# A nanobody against a Roseburia cupin

An arginine projects from a strand of this target, a cupin from Roseburia, offering both a positive charge and a long flank for neighbouring side chains to rest against. Around it lie threonines, hydrophobic residues and acidic loops. All structures and binding effects described here came from computation, not experiment.

Target sequence: MSTLKNLPTEKAQPLDHLIDIREHQVVSMSLSNSDHVRMTMLAFADGEDVREEEYPGDTMYVLLDGEAYIYTKDQNYLLQKGETLMIPEGISHGVKGNGAFKLMQITVTG

Starting nanobody: QVQLQESGGGLVQAGGSLRLSCAASGNSSETSIIGWYRQAPGKEREFVAAIRRSGITEYADSVKGRFTISRDNAKNTVYLQMNSLKPEDTAVYYCASWFSRYWGQGTQVTVSS

Folding the sequences together gives this model.
Amino acid sequence: MSTLKNLPTEKAQPLDHLIDIREHQVVSMSLSNSDHVRMTMLAFADGEDVREEEYPGDTMYVLLDGEAYIYTKDQNYLLQKGETLMIPEGISHGVKGNGAFKLMQITVTG
Amino acid sequence: QVQLQESGGGLVQAGGSLRLSCAASGNSSETSIIGWYRQAPGKEREFVAAIRRSGITEYADSVKGRFTISRDNAKNTVYLQMNSLKPEDTAVYYCASWFSRYWGQGTQVTVSS
């Protein structure tokens, strides 16, 4: 049973081509099948967001397409394509776009 | 600690509908994602659908357009509305928390032809 899923195994592809933005929604595709790591690709239509919440592990973000903010109560971090940010476990945070965007979210627990 | 309890399973004819519920209690960060999985006799457990507290959903290709997952955050309860049921949807359905750390005991869904 593989711990990674929905990834190409025969021909390399650009990562952001694996998920498409769809109007008026957030598309979610899990890339992992693990008790310790959850890797998710997310594609946000313009105007879509995730309000602040806590996750049960350190959470890494990689911006794949477009432009987005990761925000906490105290800080607002602009991410541009190719940039990454980690939010430690216990810090509540949200995600909002500057237009439509694609994001990789990786939460890791011990 | 998290506890999950499924309900709503039963016997239904092909083309019919059922609504499953997953009542969750316990640690709120652990229930930020709740997912449904199913296991038919002689097959491996497979992903069906998941919903985040934010409302973001994910569906297996085999159920897109027929199943709808939803969530009432005030009740900490997740629902799976299953429409246009087919005999191949017959399985024990389980809900699970983030990282599949906590599981319910399952509810049987049987779709007769």
């Amino acid at each position: 049973m593989s711990t990674l899923k929905n990834l190409p195994t025969e021909k390399a592809q650009p990562l952001d081509h694996l998920i498409d933005i769809r109007e008026h929604q957030v598309v979610s595709m899990s890339l992992s099948n693990s008790d310790h790591v959850r890797m998710t690709m997310l594609a946000f239509a313009d105007g879509e967001d995730v309000r602040e919440e806590e996750y049960p592990g350190d959470t890494m973000y990689v911006l794949l397409d477009g432009e987005a903010y990761i925000y906490t109560k105290d800080q607002n971090y602009l991410l541009q394509k190719g940039e990454t940010l980690m939010i430690p476990e216990g810090i509540s945070h949200g995600v909002k776009g500057n237009g439509a965007f694609k994001l990789m979210q990786i939460t890791v627990t011990g | 600690q998290v506890q999950l309890q499924e309900s709503g399973g039963g016997l239904v004819q092909a083309g019919g509908s059922l609504r499953l519920s997953c009542a969750a209690s316990g640690n709120s960060s652990e229930t930020s994602i709740i997912g449904w999985y199913r296991q038919a006799p002689g097959k491996e457990r497979e992903f069906v659908a998941a919903i985040r507290r934010s409302g973001i959903t994910e569906y297996a290709d085999s159920v897109k357009g027929r199943f709808t997952i939803s969530r009432d955050n005030a009740k900490n309860t997740v629902y799976l509305q299953m429409n246009s049921l087919k005999p191949e949807d017959t399985a024990v359905y389980y809900c699970a928390s983030w990282f599949s750390r906590y599981w319910g005991q399952g509810t049987q869904v049987t779709v007769s032809s």

Numbering runs sequentially along each chain, without an antibody scheme. The arginine, the target's Arg38, initially met Ile33 of the binder's CDR1 loop, Arg52 of CDR2, and Trp98 and Phe99 of CDR3. Each trial edited the binder and was compared with the reference, the best design up to that point.

## Trial 1: arginine in place of Ser100

Ser100, in CDR3, only grazed the target's Asp35. Arginine there was expected to help, and the variant became the reference. It formed a salt bridge with Asp35 and hydrogen bonds to the target's Asn33 and Ser34 backbone, probably because it could reach a loop that serine scarcely could.

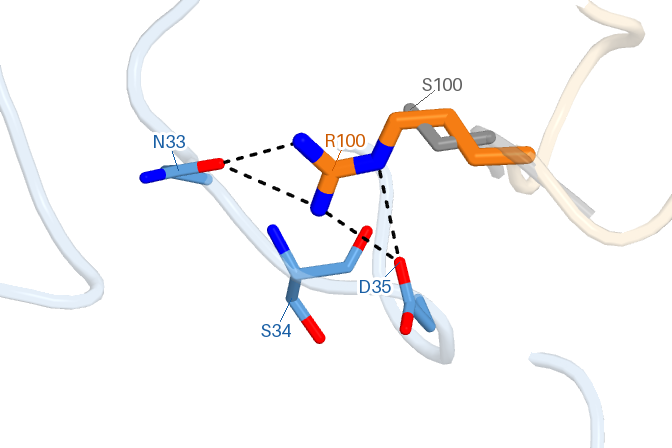
Arginine (orange) in place of Ser100 (gray), with the target's Asn33, Ser34 and Asp35 (blue). Throughout, dashed lines are the polar contacts of just the one model drawn; the description keeps to bonds found in a majority of the models.

## Trial 2: leucine in place of Ser54, phenylalanine in place of Ile56, valine in place of Trp98

In CDR2, Ser54 rested on the target's Val50, and Ile56 on its Val26 and Leu42. Trp98 lay against the target's Arg38, Tyr55, Pro56 and Thr107. The combination was expected to hurt badly, and no reliable binding geometry emerged. Losing the broad ring at 98 was one plausible cause, crowding in CDR2 another.

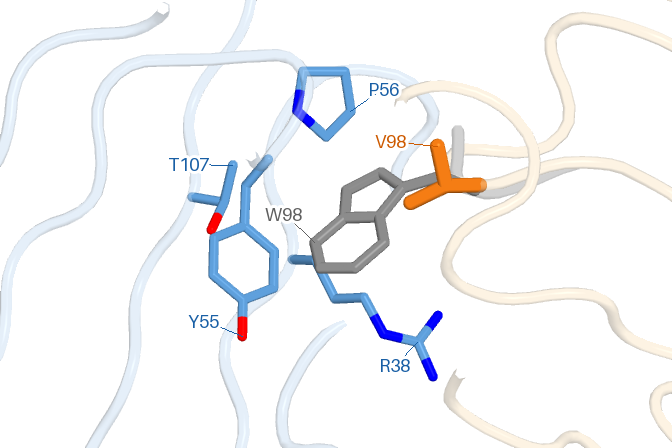
Valine in place of Trp98, overlaid on the earlier pose, with the target's Arg38, Tyr55, Pro56 and Thr107.

## Trial 3: glycine in place of Ile33, isoleucine in place of Arg100, lysine in place of Arg101

Ile33 leaned on the target's Arg38, Arg100 held its Asp35 loop, and Arg101 in CDR3 hydrogen-bonded to its Thr109. Predicted binding was essentially unchanged, so the reference stayed. Gly33 and Lys101 made no lasting contact, and Ile100 merely brushed Asp35. The contacts did not explain why these losses were tolerated, but none of the old side chains appeared indispensable.

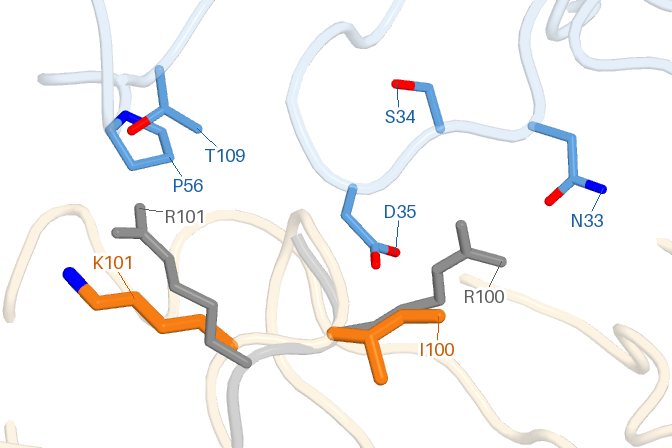
Isoleucine in place of Arg100 and lysine in place of Arg101, with the target's Asn33, Ser34, Asp35, Pro56 and Thr109.

## Trial 4: leucine in place of Arg52

Arg52 hydrogen-bonded to the target's Thr40 and Gln105. This single edit was expected to hurt severely, and the nanobody could no longer be placed with confidence. Leucine has no polar tip, which suggested that those bonds helped fix the binder's position.

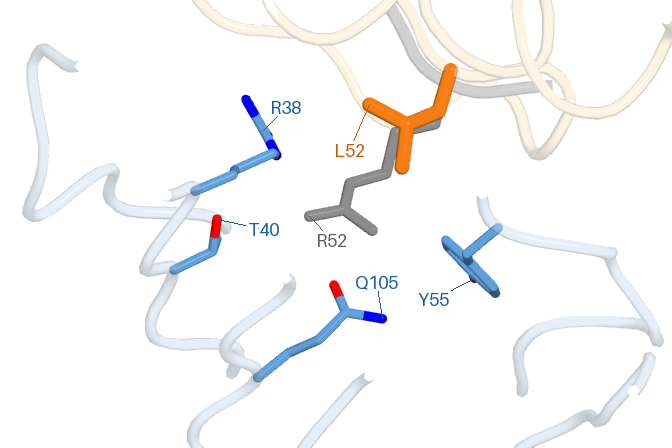
Leucine in place of Arg52, with the target's Arg38, Thr40, Tyr55 and Gln105.

## Trial 5: asparagine in place of Arg52

Here a polar amide replaced the arginine that reached the target's Thr40 and Gln105. It too was expected to hurt greatly, leaving the pose uncertain. Asparagine can donate hydrogen bonds, but was probably too short to deliver them.

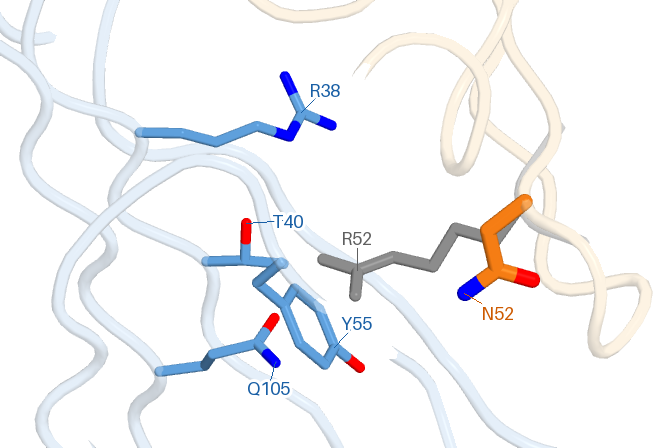
Asparagine in place of Arg52, with the target's Arg38, Thr40, Tyr55 and Gln105.

## Trial 6: phenylalanine in place of Ser29, leucine in place of Trp98, asparagine in place of Arg101

Ser29, in CDR1, lay along the target's Glu54, Tyr55 and Pro56. Trp98 shared the latter residues and covered the target's Arg38 and Thr107, while Arg101 bonded to its Thr109. Together the edits were expected to hurt heavily, and no dependable pose was found. Bulk at 29 or the missing ring at 98 might have been responsible.

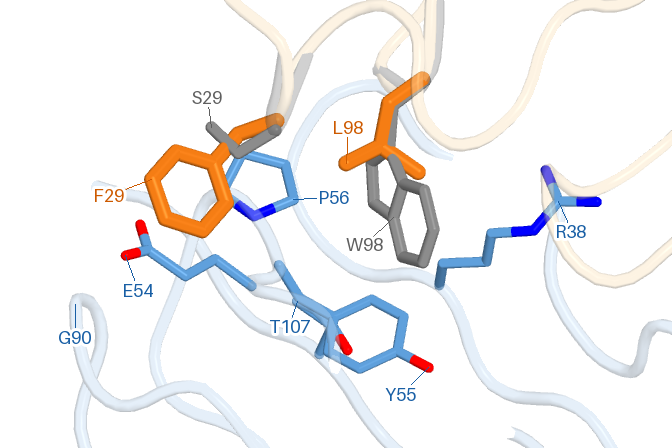
Phenylalanine in place of Ser29 and leucine in place of Trp98, overlaid on the earlier pose, with the target's Arg38, Glu54, Tyr55, Pro56 and Thr107.

## Trial 7: tryptophan in place of Glu30, histidine in place of Arg52, tyrosine in place of Phe99

Glu30, in CDR1, touched the target's Pro56, and Arg52 bonded to its Thr40 and Gln105. Phe99 nestled among the target's Asp35 to Val37, Pro56, and Thr107 to Thr109. This set was expected to hurt sharply, with the arrangement of the complex unresolved. Losing Arg52 could have sufficed, so little was learned about the other edits.

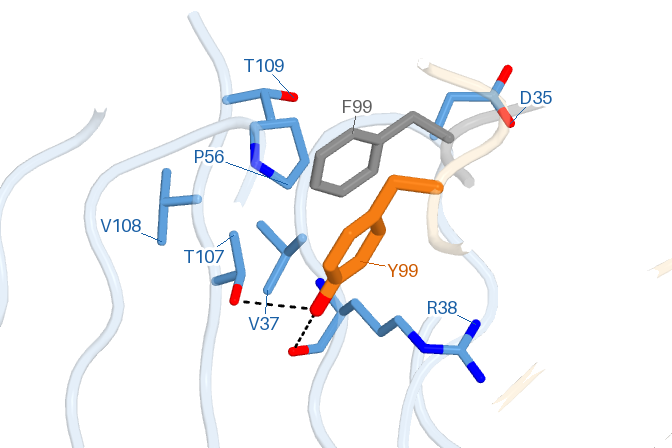
Tyrosine in place of Phe99, with the target's Asp35, Val37, Pro56, Thr107 and Thr109.

## Trial 8: phenylalanine in place of Ile33, lysine in place of Arg53

Ile33 rested on the target's Arg38, and Arg53 in CDR2 formed a salt bridge with the target's Glu53. The pair was expected to help and gave the new reference. Phe33 still lay on Arg38, whereas Lys53 hardly reached Glu53, and the binder's Ser29 slipped off the target's Pro56. An aromatic face suits an arginine and may have outweighed those losses, although neither edit was tried alone.

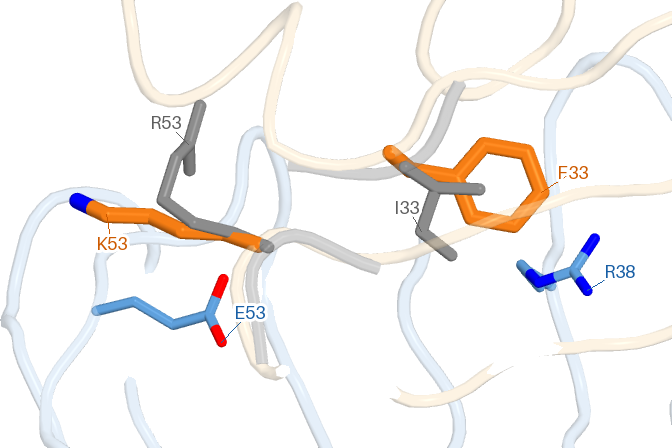
Phenylalanine in place of Ile33 and lysine in place of Arg53, with the target's Arg38 and Glu53.

## Trial 9: glutamate in place of Lys53, aspartate in place of Arg100

Lys53 skimmed the target's Glu53, and Arg100 paired with its Asp35. Reversing both charges was expected to hurt greatly. The binder's new glutamate sat near the target's Glu53, and Asp100 found no steady partner. Phe99 gained the target's Arg38 but lost its Val108, and the binder's Glu30 and Ser54 also lost contacts. Repulsion from the acidic loops was the likely cause.

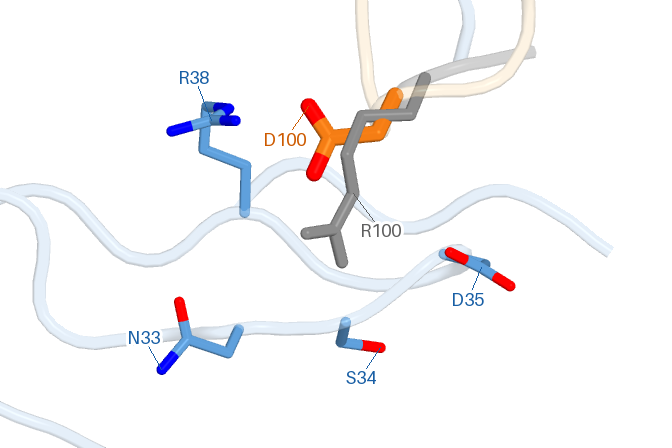
Aspartate in place of Arg100, with the target's Asn33, Ser34, Asp35 and Arg38.

## Trial 10: glycine in place of Phe33, serine in place of Arg52

Phe33 covered the target's Arg38, and Arg52, despite lying near that like charge, bonded to the target's Thr40 and Gln105. Shrinking both was expected to hurt badly. Neither replacement held a contact, and the interface shifted, with the binder's Glu58 trading the target's Ser30 backbone for its Lys5. Since glycine at 33 had been tolerated in another combination, suspicion fell mainly on position 52.

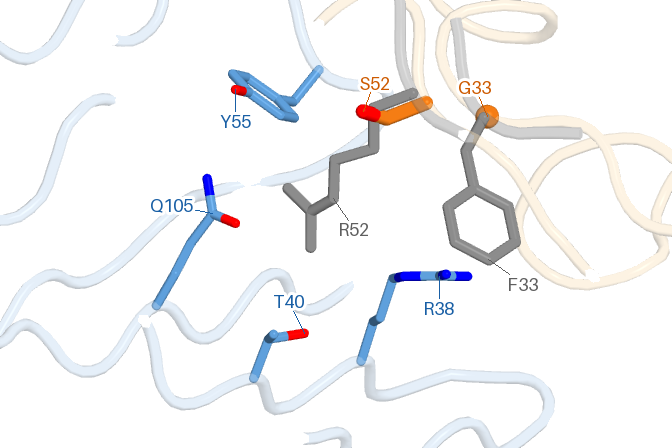
Serine in place of Arg52 and glycine in place of Phe33, with the target's Arg38, Thr40, Tyr55 and Gln105.

## Trial 11: tyrosine in place of Arg52

Tyrosine offered a large, uncharged alternative to the arginine that bonded to the target's Thr40 and Gln105 beside its Arg38. The edit was expected to hurt severely. Tyr52 hydrogen-bonded to Arg38 instead, while the binder's Ser32 and Lys53 engaged the target's Glu53. Relieving the like-charge encounter apparently could not repay the loss of the original bonds.

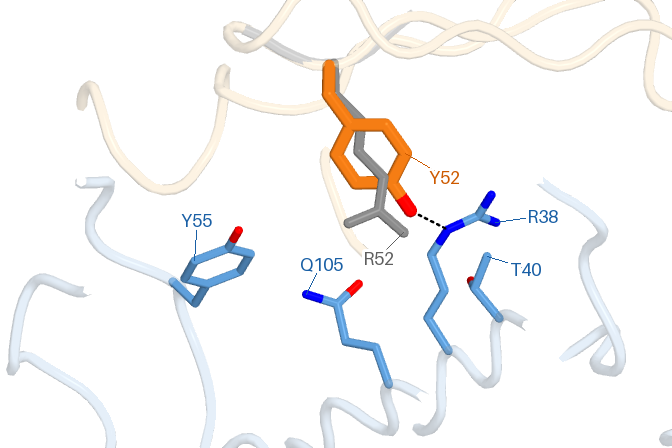
Tyrosine in place of Arg52, with the target's Arg38, Thr40, Tyr55 and Gln105.

## Trial 12: aspartate in place of Ser29, tyrosine in place of Phe33, leucine in place of Phe99

Ser29 adjoined the target's Glu54 and Tyr55, Phe33 its Arg38, and Phe99 the patch around its Val37 and Thr107. These edits were expected to hurt a great deal, and no convincing pose resulted. Aspartate may have been repelled by Glu54, or leucine may have covered the patch poorly.

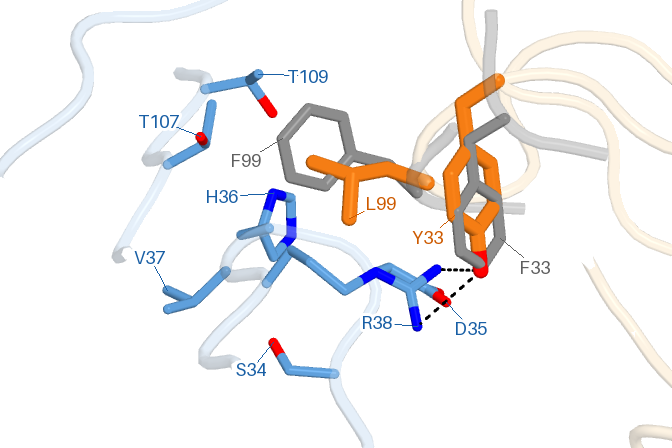
Leucine in place of Phe99 and tyrosine in place of Phe33, with the target's Asp35, Val37, Arg38, Thr107 and Thr109.

## Trial 13: lysine in place of Phe33, tyrosine in place of Ser54

Phe33 lay on the target's Arg38, and Ser54 on its Val50. The pair was expected to hurt heavily, leaving the binder's placement in doubt. Lysine would bring another positive charge toward Arg38, and tyrosine might not fit beside Val50; either could explain the result.

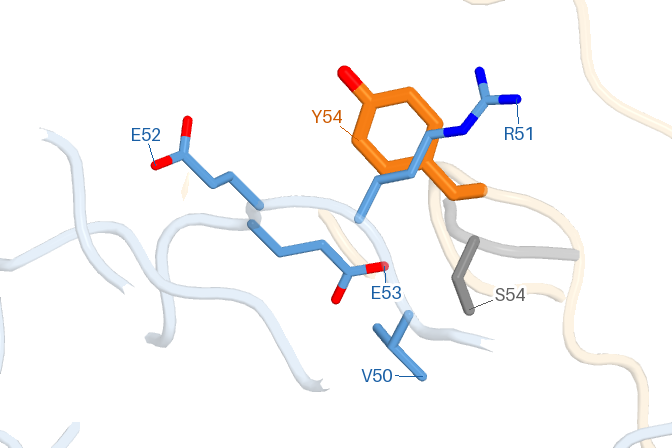
Tyrosine in place of Ser54, with the target's Val50, Arg51, Glu52 and Glu53.

## Trial 14: threonine in place of Glu58, leucine in place of Arg100

Glu58, in CDR2, hydrogen-bonded to the target's Ser28 and Ser30 backbone and formed a salt bridge with its Arg38. Arg100 held the target's Asp35 loop. Replacing both was expected to hurt greatly, and no trustworthy pose remained. The earlier tolerance of isoleucine at 100 pointed tentatively to threonine, which lacks glutamate's reach and charge.

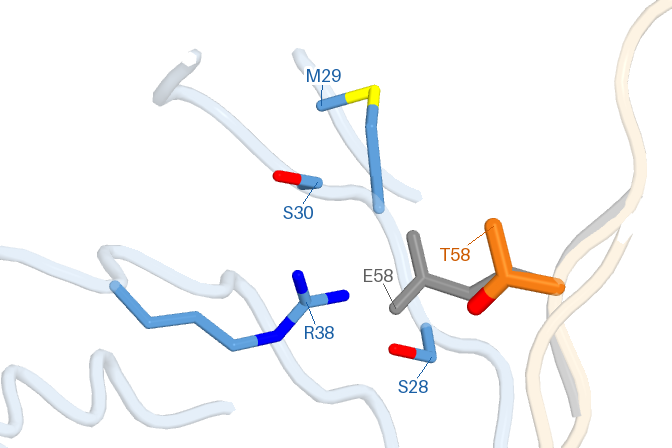
Threonine in place of Glu58, overlaid on the earlier pose, with the target's Ser28, Met29, Ser30 and Arg38.

## Trial 15: histidine in place of Phe99, lysine in place of Arg100, serine in place of Arg101

This CDR3 stretch met the target's Val37 and Thr107 patch, Asp35 loop and Thr109, respectively. Rewriting it was expected to hurt badly, and the complex had no well-defined geometry. Positions 100 and 101 had accepted change before, so the smaller, more polar ring at 99 was the likeliest cause.

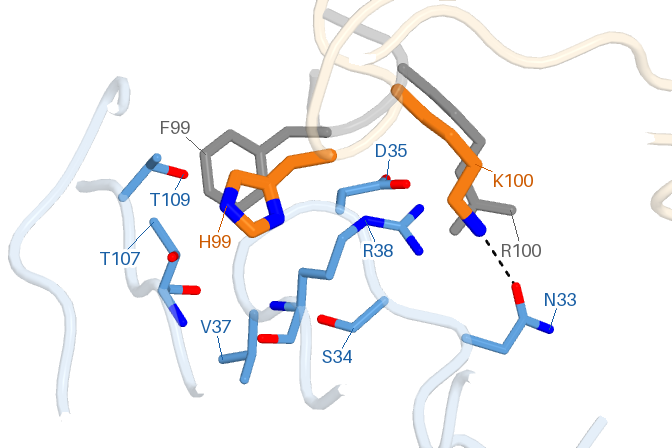
Histidine in place of Phe99 and lysine in place of Arg100, with the target's Asn33, Asp35, Val37, Thr107 and Thr109.

## Trial 16: threonine in place of Ser29, glycine in place of Ser54, asparagine in place of Glu58

Ser29 touched the target's Glu54 and Tyr55, Ser54 its Val50, and Glu58 its Ser28, Ser30 and Arg38. The edits were expected to hurt, though less drastically. Thr29 gained a hydrogen bond to Glu54 and contact with the target's Pro56, which the binder's Glu30 lost. Gly54 left Val50, and Asn58 bonded only to Ser28. The losses at 54 and 58 probably outweighed the gain.

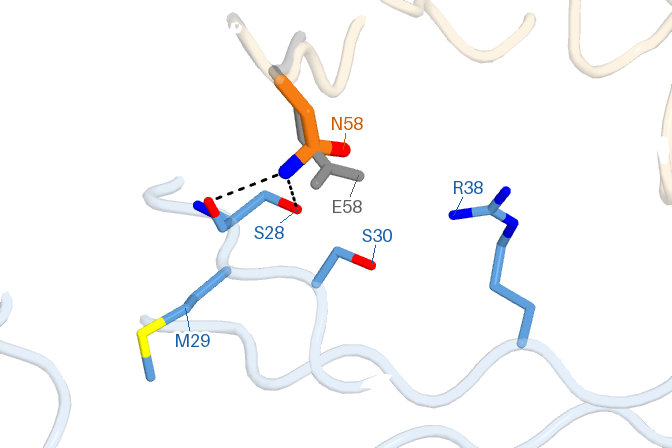
Asparagine in place of Glu58, with the target's Ser28, Met29, Ser30 and Arg38.

## Trial 17: threonine in place of Ser32, isoleucine in place of Arg52

Ser32, in CDR1, lightly touched the target's Glu53 and Glu54, while Arg52 bonded to its Thr40 and Gln105. This pairing was expected to hurt severely and yielded no credible pose. Isoleucine, like leucine, could not supply those bonds, which probably masked any effect of threonine.

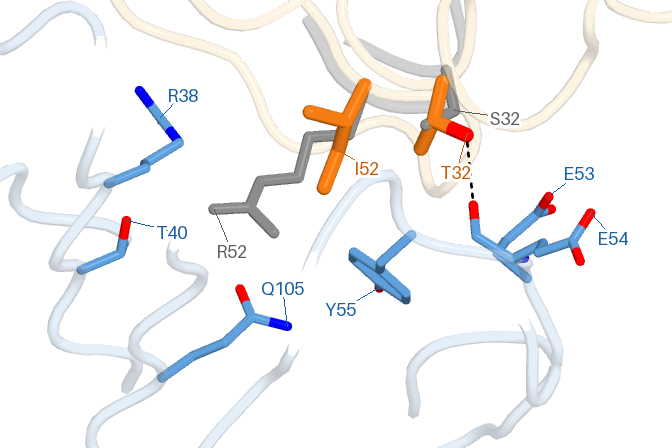
Isoleucine in place of Arg52 and threonine in place of Ser32, with the target's Thr40, Glu53, Glu54 and Gln105.

## Trial 18: arginine in place of Lys53, alanine in place of Ser54, tyrosine in place of Trp98

Lys53 grazed the target's Glu53, Ser54 rested on its Val50, and Trp98 lay against its Arg38, Tyr55 and Pro56. The combination was expected to help and became the reference. Arg53 restored the salt bridge, and Ala54 kept the Val50 contact. Tyr98 preserved tryptophan's packing, added packing and a hydrogen bond with the target's Thr107, and made a backbone hydrogen bond with Arg38. The binder's Ser29 regained Pro56, while Ile56 lost the target's Leu42. The added polar bonds plausibly contributed, but no edit could be credited separately.

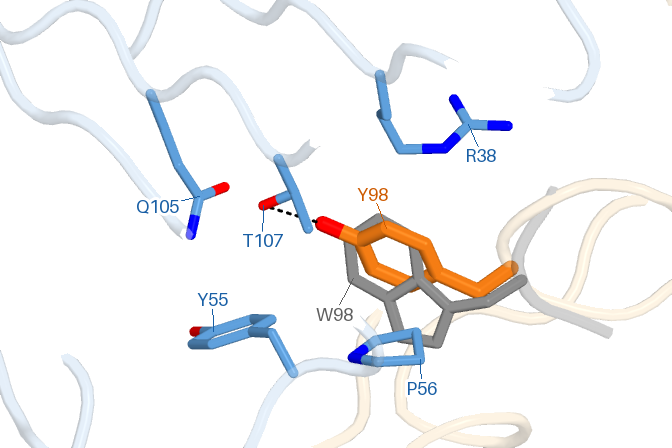
Tyrosine in place of Trp98, with the target's Arg38, Tyr55, Pro56, Gln105 and Thr107.

## What the target wants from a binder

That last reference was the best design overall, with a confidently modelled interface and predicted binding far better than at the start. It carried phenylalanine in place of Ile33, alanine in place of Ser54, tyrosine in place of Trp98 and arginine in place of Ser100.

Final nanobody: QVQLQESGGGLVQAGGSLRLSCAASGNSSETSFIGWYRQAPGKEREFVAAIRRAGITEYADSVKGRFTISRDNAKNTVYLQMNSLKPEDTAVYYCASYFRRYWGQGTQVTVSS

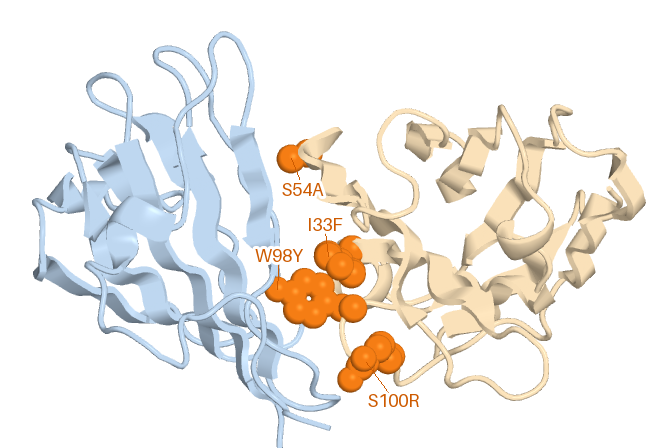
The final complex, with the target in pale blue, the binder in pale orange and side chains that differ from the start as orange spheres.

The predictions most clearly favored arginine at binder position 52, long enough to hydrogen-bond to the target's Thr40 and Gln105 despite the nearby Arg38. They also favored aromatic packing: phenylalanine at 33 and tyrosine at 98 against Arg38, and phenylalanine at 99 on the Val37 and Thr107 patch. Glutamate at 58 suited the target's Ser28 and Ser30, and small side chains at 29 and 54 suited its Glu54 loop and Val50. Arginines at 53 and 100 complemented the target's Glu53 and Asp35, though neither was essential.

Above all, the predictions argued against replacing Arg52. More tentatively, because these edits came in groups, they disfavored aliphatic residues at 98 or 99, bulk at 29 or 54, a shorter neutral residue at 58, lysine facing the target's Arg38, and acids facing its acidic loops.